Mutating a nanobody against an HPt domain

The target was an HPt domain-containing protein from Eubacteriales: MTLMFSDRGYGMTIEMLAELGANVEEGVKRCAGNEAFYLKMISKALEAERYNSLSEKIREKDMDKAFEEAHALKGILANLSLEPILKPVNEMTEFLRSRTDMDYTDLINEMRENRDVFVRAMGREER

The starting binder was a nanobody of 113 residues: DVQLVESGGGLVQPGGSLRLSCAASESIFSNFFLAWYRQGPGEQRELVAVIFGEDDSIYADSVKGRFTISRDNAKNMVYLLMSNLRPEDTAVYYCNRLIGGPWGQGTQVTVSS

This is the structural model for those sequences.
Amino acid sequence: MTLMFSDRGYGMTIEMLAELGANVEEGVKRCAGNEAFYLKMISKALEAERYNSLSEKIREKDMDKAFEEAHALKGILANLSLEPILKPVNEMTEFLRSRTDMDYTDLINEMRENRDVFVRAMGREER
Amino acid sequence: DVQLVESGGGLVQPGGSLRLSCAASESIFSNFFLAWYRQGPGEQRELVAVIFGEDDSIYADSVKGRFTISRDNAKNMVYLLMSNLRPEDTAVYYCNRLIGGPWGQGTQVTVSS
């Protein structure tokens, strides 16, 4: 059983983030060694609103806003070293930079699935 | 290299307010994590506040409810509004990107009777 803030996987730990593929050493270093601060930022970065909005903008073919949102999300994920989520987001950001009209479904699915892995690890209360 | 220049520090009495400013030498659009740090006498530099995304912010517990970080992307500015200041807020305050970069000179805030 992974050590958690609560019994049944509620909450998130530095060790859990590392097991899921985050580069926690670099992320915590950017927070001046403040692990609690890093975990707060991780929690905010995993909130569904940004991912839902980006997916919506791509579906609507609002390519300017889609690029703006993907670029912002890329920056957030890179700063927090959330590498598994960053990978598809970085790739879609480059296509969106040139406003490439293509089917983004696989990239969106990869982004959302990889985010969901972290969210499930935080616990049942973080839907 | 993006240069960040802090200003707005000064001497203030307990309970007072100050607004710190951070001017960026070029666009900071692609780096959404901008942060205020501080270093008190004989202390290590500590993270005080972070702004990211469209204006999400996170604060150290010691300043939450008293400090507000904000930004103006059109002016390449980041701000820290400090209210209800306490002697323990005395420090040199620094602005930086979370991913790092050169530290500026900082701006001194002194809270004293």

The site was mostly helical. The target offered a hydrophobic surface formed by F37, M41 and I76, together with the polar N79 and the basic R30, K40, K44 and R50. The nanobody met it with all three CDRs and part of its framework.

Every structure and binding verdict here came from computation, and none from experiment. Residues are numbered sequentially along each chain, not by an antibody scheme. Each round was compared with the parent sequence, meaning the best design up to that point.

Round 1. We begin in CDR2, with G to K at position 53. The glycine only grazed the target's R50. Were this mutation adopted, the model said, the target would be held more weakly. The lysine found no lasting partner. A positive charge may have been unwelcome near that arginine, or the loop may have needed glycine's flexibility.

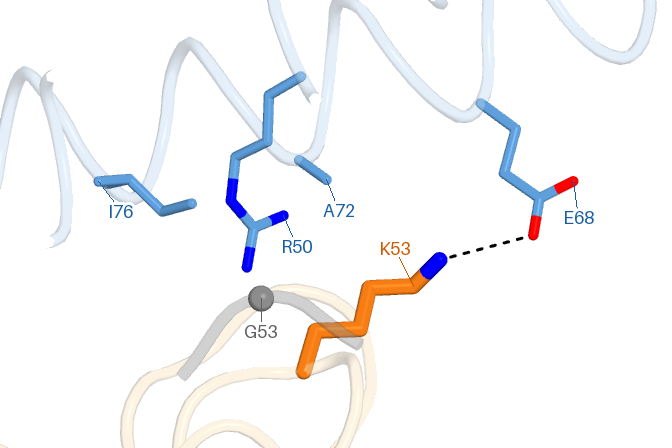
G to K at position 53 near the target's R50, E68, A72 and I76, with the old side chain gray, the new one orange and target residues blue. Each close-up shows one of several predicted models, with close polar atoms joined by dashes; the text goes by what most predictions agree on, which may be fewer bonds.

Round 2. Three mutations came together: F to L at position 29, V to W at 50 and I to W at 58. The phenylalanine had no stable contact, but the valine lay against the target's F37 and M41, and the isoleucine against those plus K40 and K44. Recognition of the target was predicted to deteriorate sharply. The variant could not be placed reliably. Two tryptophans plausibly overfilled the interface, though no single mutation could be blamed.

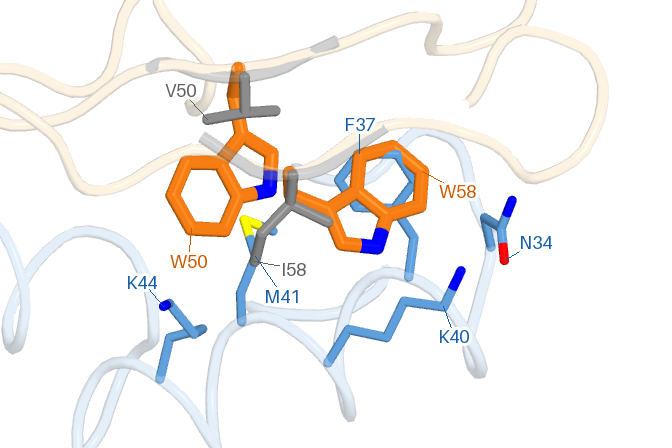
I to W at 58 and V to W at 50, laid onto the earlier pose, with the target's F37, K40, M41 and K44.

Round 3. Next came D to G at position 56, where the aspartate rested on the target's K44 and formed a salt bridge with its R50. The computed verdict was a probable impairment. No trustworthy pose emerged. Glycine has no side chain to pair with arginine, and it may also have loosened CDR2.

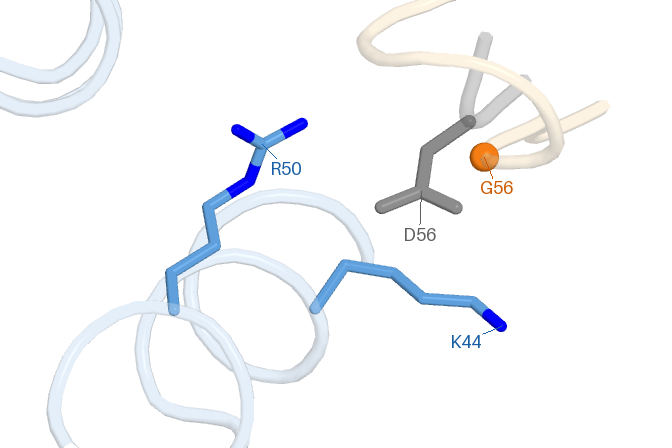
D to G at position 56, with the target's K44 and R50.

Round 4. In CDR3, the mutation was I to L at position 99. The isoleucine leaned on the target's N79 and hydrogen-bonded to it through the backbone. With leucine introduced, modelled affinity fell. Both interactions survived, so the contacts did not explain the loss. Perhaps isoleucine's branching near the backbone suited the loop better.

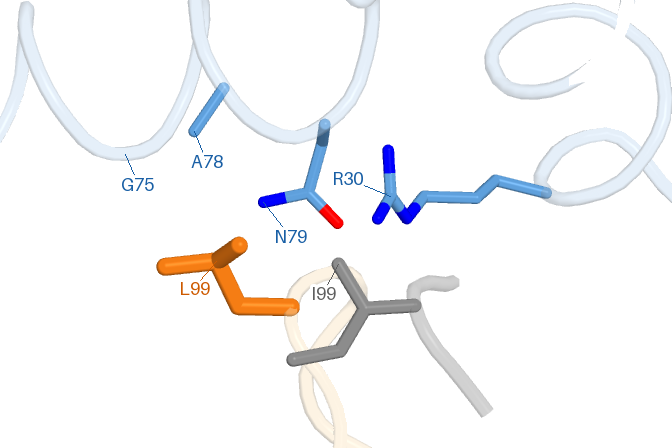
I to L at position 99, with the target's R30, G75, A78 and N79.

Round 5. F to Y at position 52 added a hydroxyl to a CDR2 ring that sat against the target's K44 and I76. All told, the variant was predicted to bind more weakly. Tyrosine kept both neighbours, but the binder's L98 lost touch with the target's N79. The hydroxyl gained no hydrogen bond, which may have made it costly to accommodate.

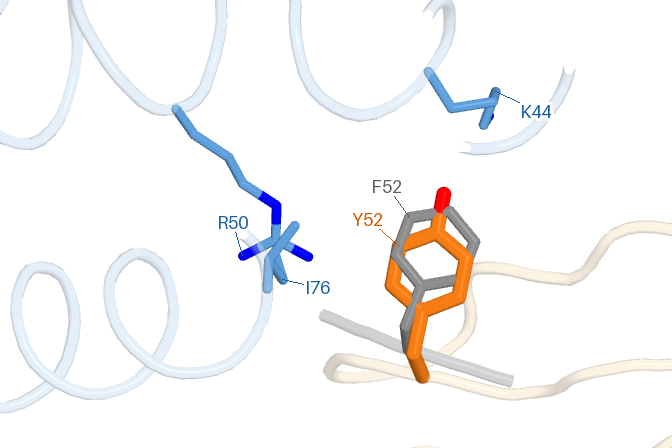
F to Y at position 52, with the target's K44, R50 and I76.

Round 6. In CDR1 came F to L at position 33, where the ring touched the target's M41, I76 and N79. Predicted affinity went up substantially, and this variant became the parent sequence. Leucine kept I76 and N79 and exchanged M41 for the target's L80, while the binder's D56 came near the like-charged E47 of the target. A smaller, more flexible hydrophobic side chain probably fitted between these residues better than a flat ring.

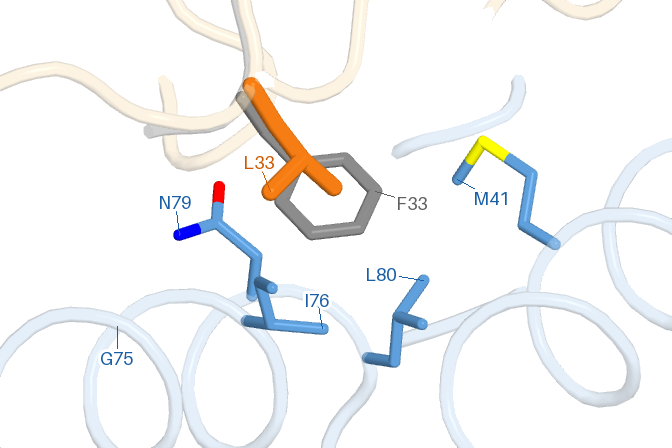
F to L at position 33, with the target's M41, I76, N79 and L80.

Round 7. This round combined V to E at position 50, I to L at 58 and Y to K at 59. The first two residues covered the target's F37 and M41, and the tyrosine's backbone hydrogen-bonded to its K40. With these adopted, the target was expected to be held far more weakly. The model settled on no dependable arrangement. A glutamate buried against hydrophobic residues was the likeliest culprit, but it was never tested alone.

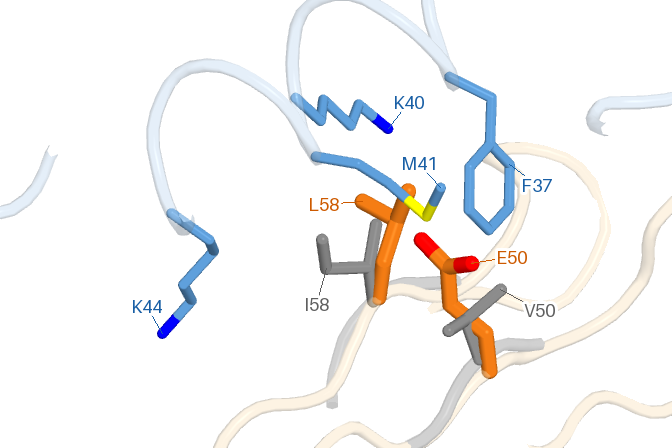
I to L at 58 and V to E at 50, laid onto the earlier pose, with the target's F37, K40, M41 and K44.

Round 8. I to Y at position 58 replaced a residue nestled among the target's F37, K40, M41 and K44. Modelled recognition deteriorated badly. Tyrosine kept all but K44. Elsewhere, the binder's F32 left the target's A72 and its Y37 left the target's A32, while its N31 reached the target's H71. Such distant changes suggested that the bulky ring had shifted the whole nanobody.

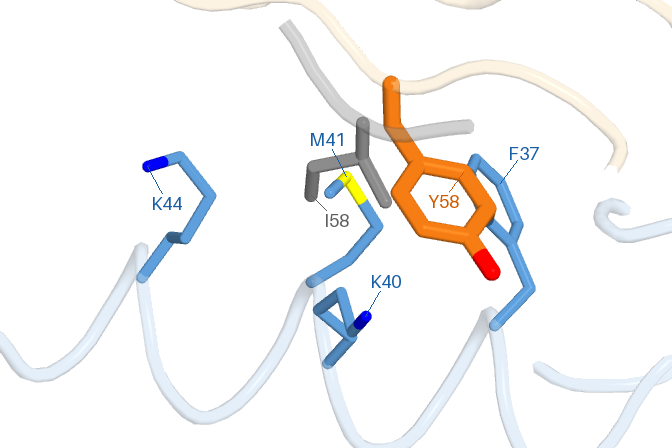
I to Y at position 58, with the target's F37, K40, M41 and K44.

Round 9. The mutations were F to G at position 32, I to R at 58 and L to K at 98. Respectively, the old residues touched the target's A72, the patch around its F37, and its R30 and M41. The computed verdict was a probable, and severe, impairment. No convincing complex formed in the model. The set removed hydrophobic surface and put positive charges beside basic target residues, and either could have hurt.

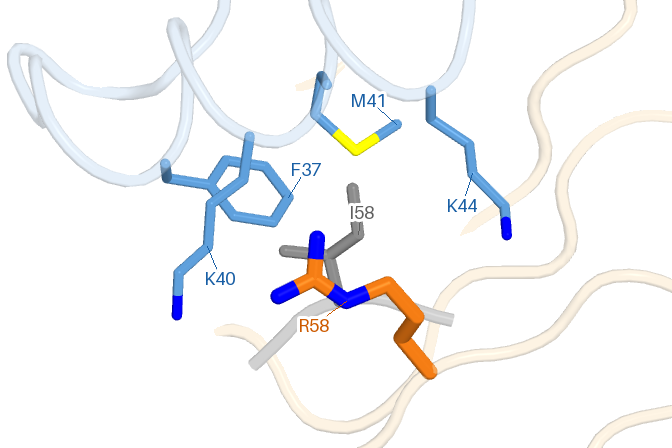
I to R at position 58, with the target's F37, K40, M41 and K44.

Round 10. F to Y at position 52 was tried on the parent sequence carrying L33, where the phenylalanine touched the target's M41, K44 and I76. With tyrosine introduced, predicted affinity held about steady, and the parent sequence was kept. The ring retained the same partners, and the binder's D56 moved away from the target's E47. That relief may have offset a cost of the hydroxyl.

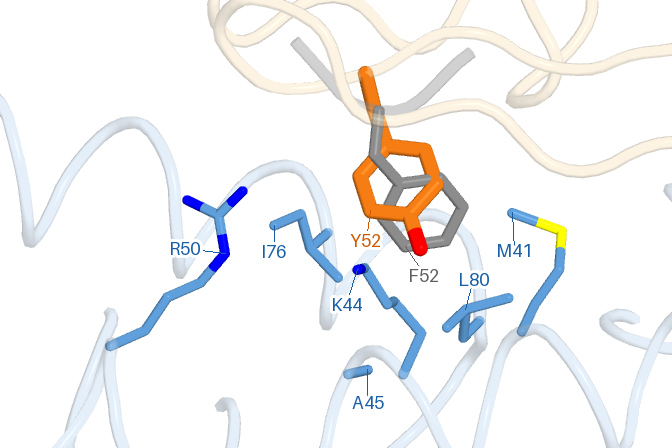
F to Y at position 52, with the target's M41, K44, R50, I76 and L80.

Round 11. Here we had L to Y at position 33, V to I at 50 and F to I at 52. Between them, the old residues covered the target's F37, M41, K44, I76, N79 and L80. All told, the variant was computed to bind much more weakly. Its placement was uncertain. Restoring a ring at 33 may have undone leucine's advantage, although the other mutations also reshaped the hydrophobic centre.

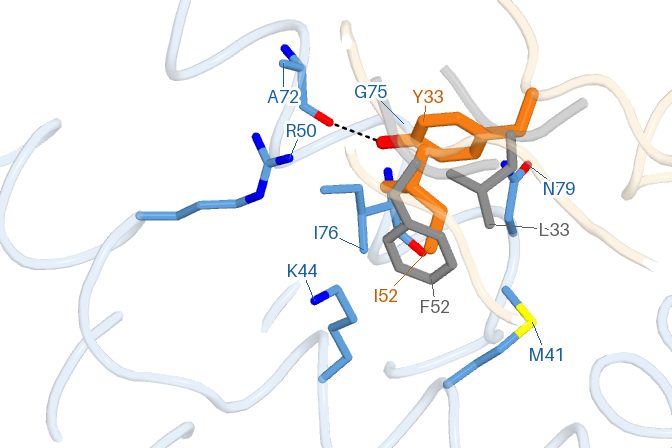
L to Y at 33 and F to I at 52, with the target's M41, K44, I76 and N79.

Round 12. This round made F to Q at position 32, L to Q at 33 and D to S at 56. The phenylalanine touched the target's A72, the leucine its I76, N79 and L80, and the aspartate formed salt bridges with its K44 and R50. Predicted affinity went down steeply. The binder's Q32 had no regular partner, S56 merely brushed the basic pair, and Q33 kept I76 and hydrogen-bonded to N79. Its Y37 and L98 also lost packing. The new hydrogen bond apparently could not repay these combined losses.

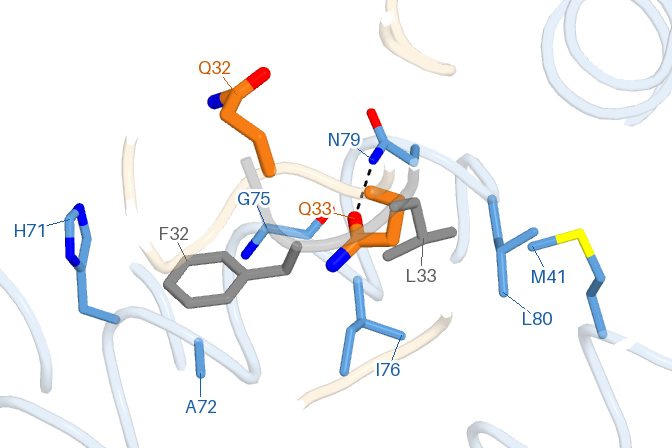
L to Q at 33 and F to Q at 32, with the target's A72, I76, N79 and L80.

Round 13. I to V at position 58 removed one carbon from the side chain facing the target's F37, K40, M41 and K44. With valine adopted, the target was predicted to be held more tightly, and this became the parent sequence. Valine reached all the same residues, although the binder's F32 lost the target's A72 and its L98 lost the target's M41. Taken with the tyrosine result, this suggested a cramped spot that suited a compact side chain.

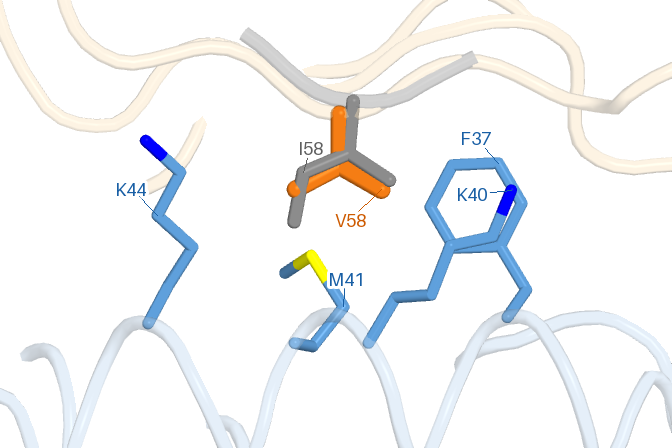
I to V at position 58, with the target's F37, K40, M41 and K44.

Round 14. Back in CDR1 came S to R at position 30, where the serine lightly touched the target's A72. Recognition was expected to deteriorate. The new arginine made no persistent contact. The binder's Y37 and L98 both lost their hold on the target's own R30, and its F52 left the target's K44. The effect seemed indirect, perhaps a shift in how the nanobody sat.

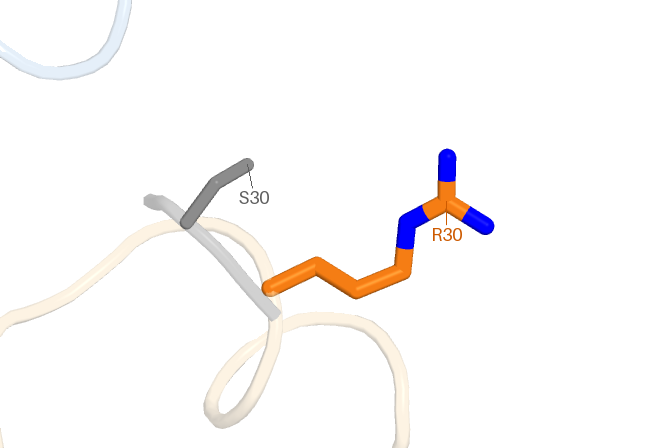
S to R at position 30, with the old binder laid onto the new pose and no target residue near enough to draw.

Round 15. CDR2 received E to R at position 54, S to R at 57 and Y to L at 59. The glutamate had no steady partner, the serine skimmed the target's K44, and the tyrosine's backbone bonded to its K40. The computed verdict was a probable improvement, and all three entered the parent sequence. Each new residue behaved like the old one, so the contacts offered no explanation. Loop shape or overall charge may have mattered, and no single mutation could take the credit.

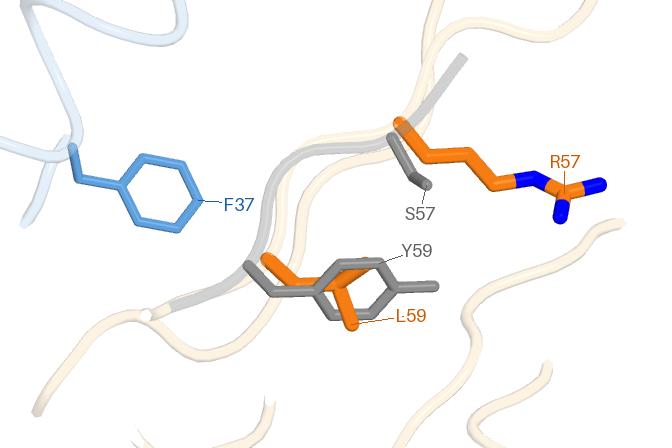
Y to L at 59 and S to R at 57, with the target's F37.

Round 16. F to Y at position 52 was tried on this parent sequence too, where the ring still touched the target's M41, K44 and I76. With tyrosine introduced, modelled affinity fell sharply. Those contacts remained, and the binder's D56 even gained a salt bridge to the target's K44 and moved away from its E47. The contacts therefore did not account for the drop. Whatever the hydroxyl cost seemed to depend on the surrounding sequence.

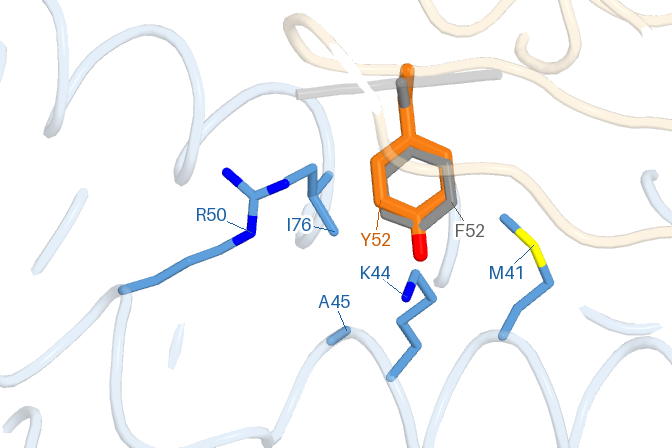
F to Y at position 52, with the target's M41, K44, A45, R50 and I76.

Round 17. The mutations were L to W at position 33, F to L at 52 and L to I at 98. Residue 33 touched the target's I76 and N79, residue 52 its M41, K44 and I76, and residue 98 its R30 and N79. All told, the variant was predicted to bind far more weakly. The model could not seat it with confidence. Tryptophan was plausibly too large where leucine had bettered phenylalanine, though the other mutations may have contributed.

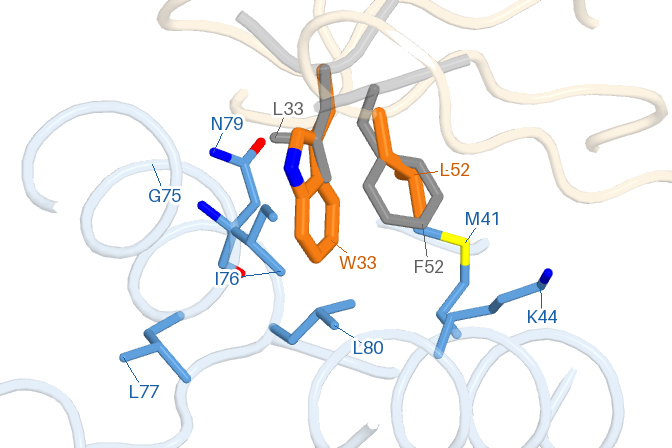
L to W at 33 and F to L at 52, laid onto the earlier pose, with the target's M41, K44, I76 and N79.

Round 18. L to V at position 98 shortened a CDR3 side chain that spanned the target's R30 and N79. Predicted affinity went down. Valine kept N79 but lost R30, probably because it was too short to reach both.

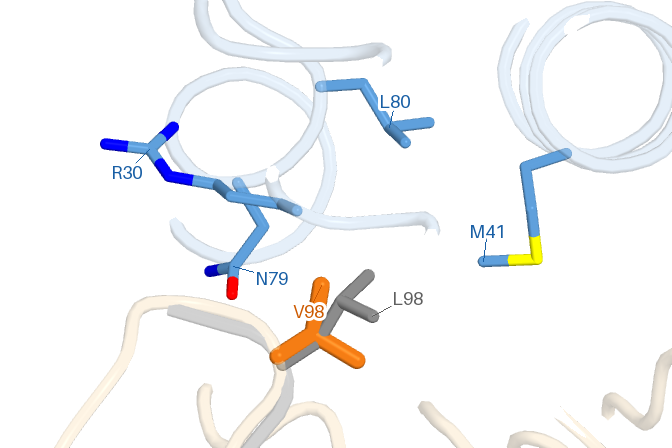
L to V at position 98, with the target's R30, M41, N79 and L80.

The best design overall came from round 15. It carried F to L at position 33, E to R at 54, S to R at 57, I to V at 58 and Y to L at 59. Its interface was modelled with confidence, and it was predicted to bind far better than the start.

Its sequence was: DVQLVESGGGLVQPGGSLRLSCAASESIFSNFLLAWYRQGPGEQRELVAVIFGRDDRVLADSVKGRFTISRDNAKNMVYLLMSNLRPEDTAVYYCNRLIGGPWGQGTQVTVSS

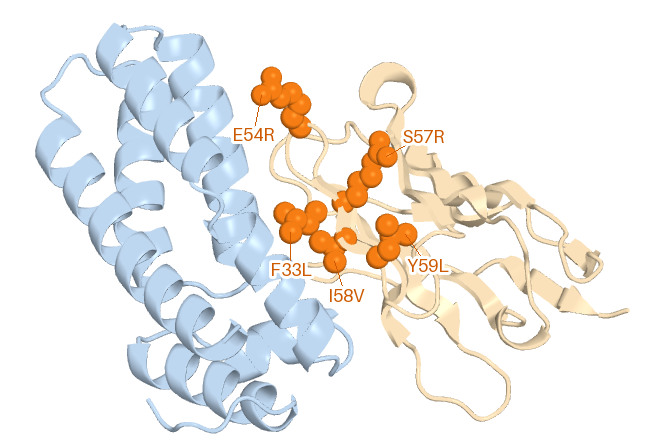
The whole final complex, with the target pale blue, the binder pale orange and the side chains that differ from the start as orange spheres.

So what did this target want? The predictions favored hydrophobic side chains of the right size. That meant leucine at binder position 33 against the target's I76 and N79, and valine at 58, beside V50, against its F37 and M41. Phenylalanine at 52 was never bettered by tyrosine. In CDR3, leucine at 98 had the reach for the target's R30, and isoleucine was preferred to leucine at 99.

Around that centre, the predictions favored keeping the binder's D56 paired with the target's R50. The binder's D61 salt bridge to the target's K40, its Y37 hydrogen bond to the backbone of the target's R30, and its L47 and A60 against the target's F37 all persisted, but were never tested by mutation. The binder's R54, R57 and L59 were supported only as a set.

The predictions argued against large rings at binder positions 33 and 58, glycine at 56, and basic residues at 30 and 53. More tentatively, since the evidence came from combined mutations, they argued against charged or polar side chains in the hydrophobic centre.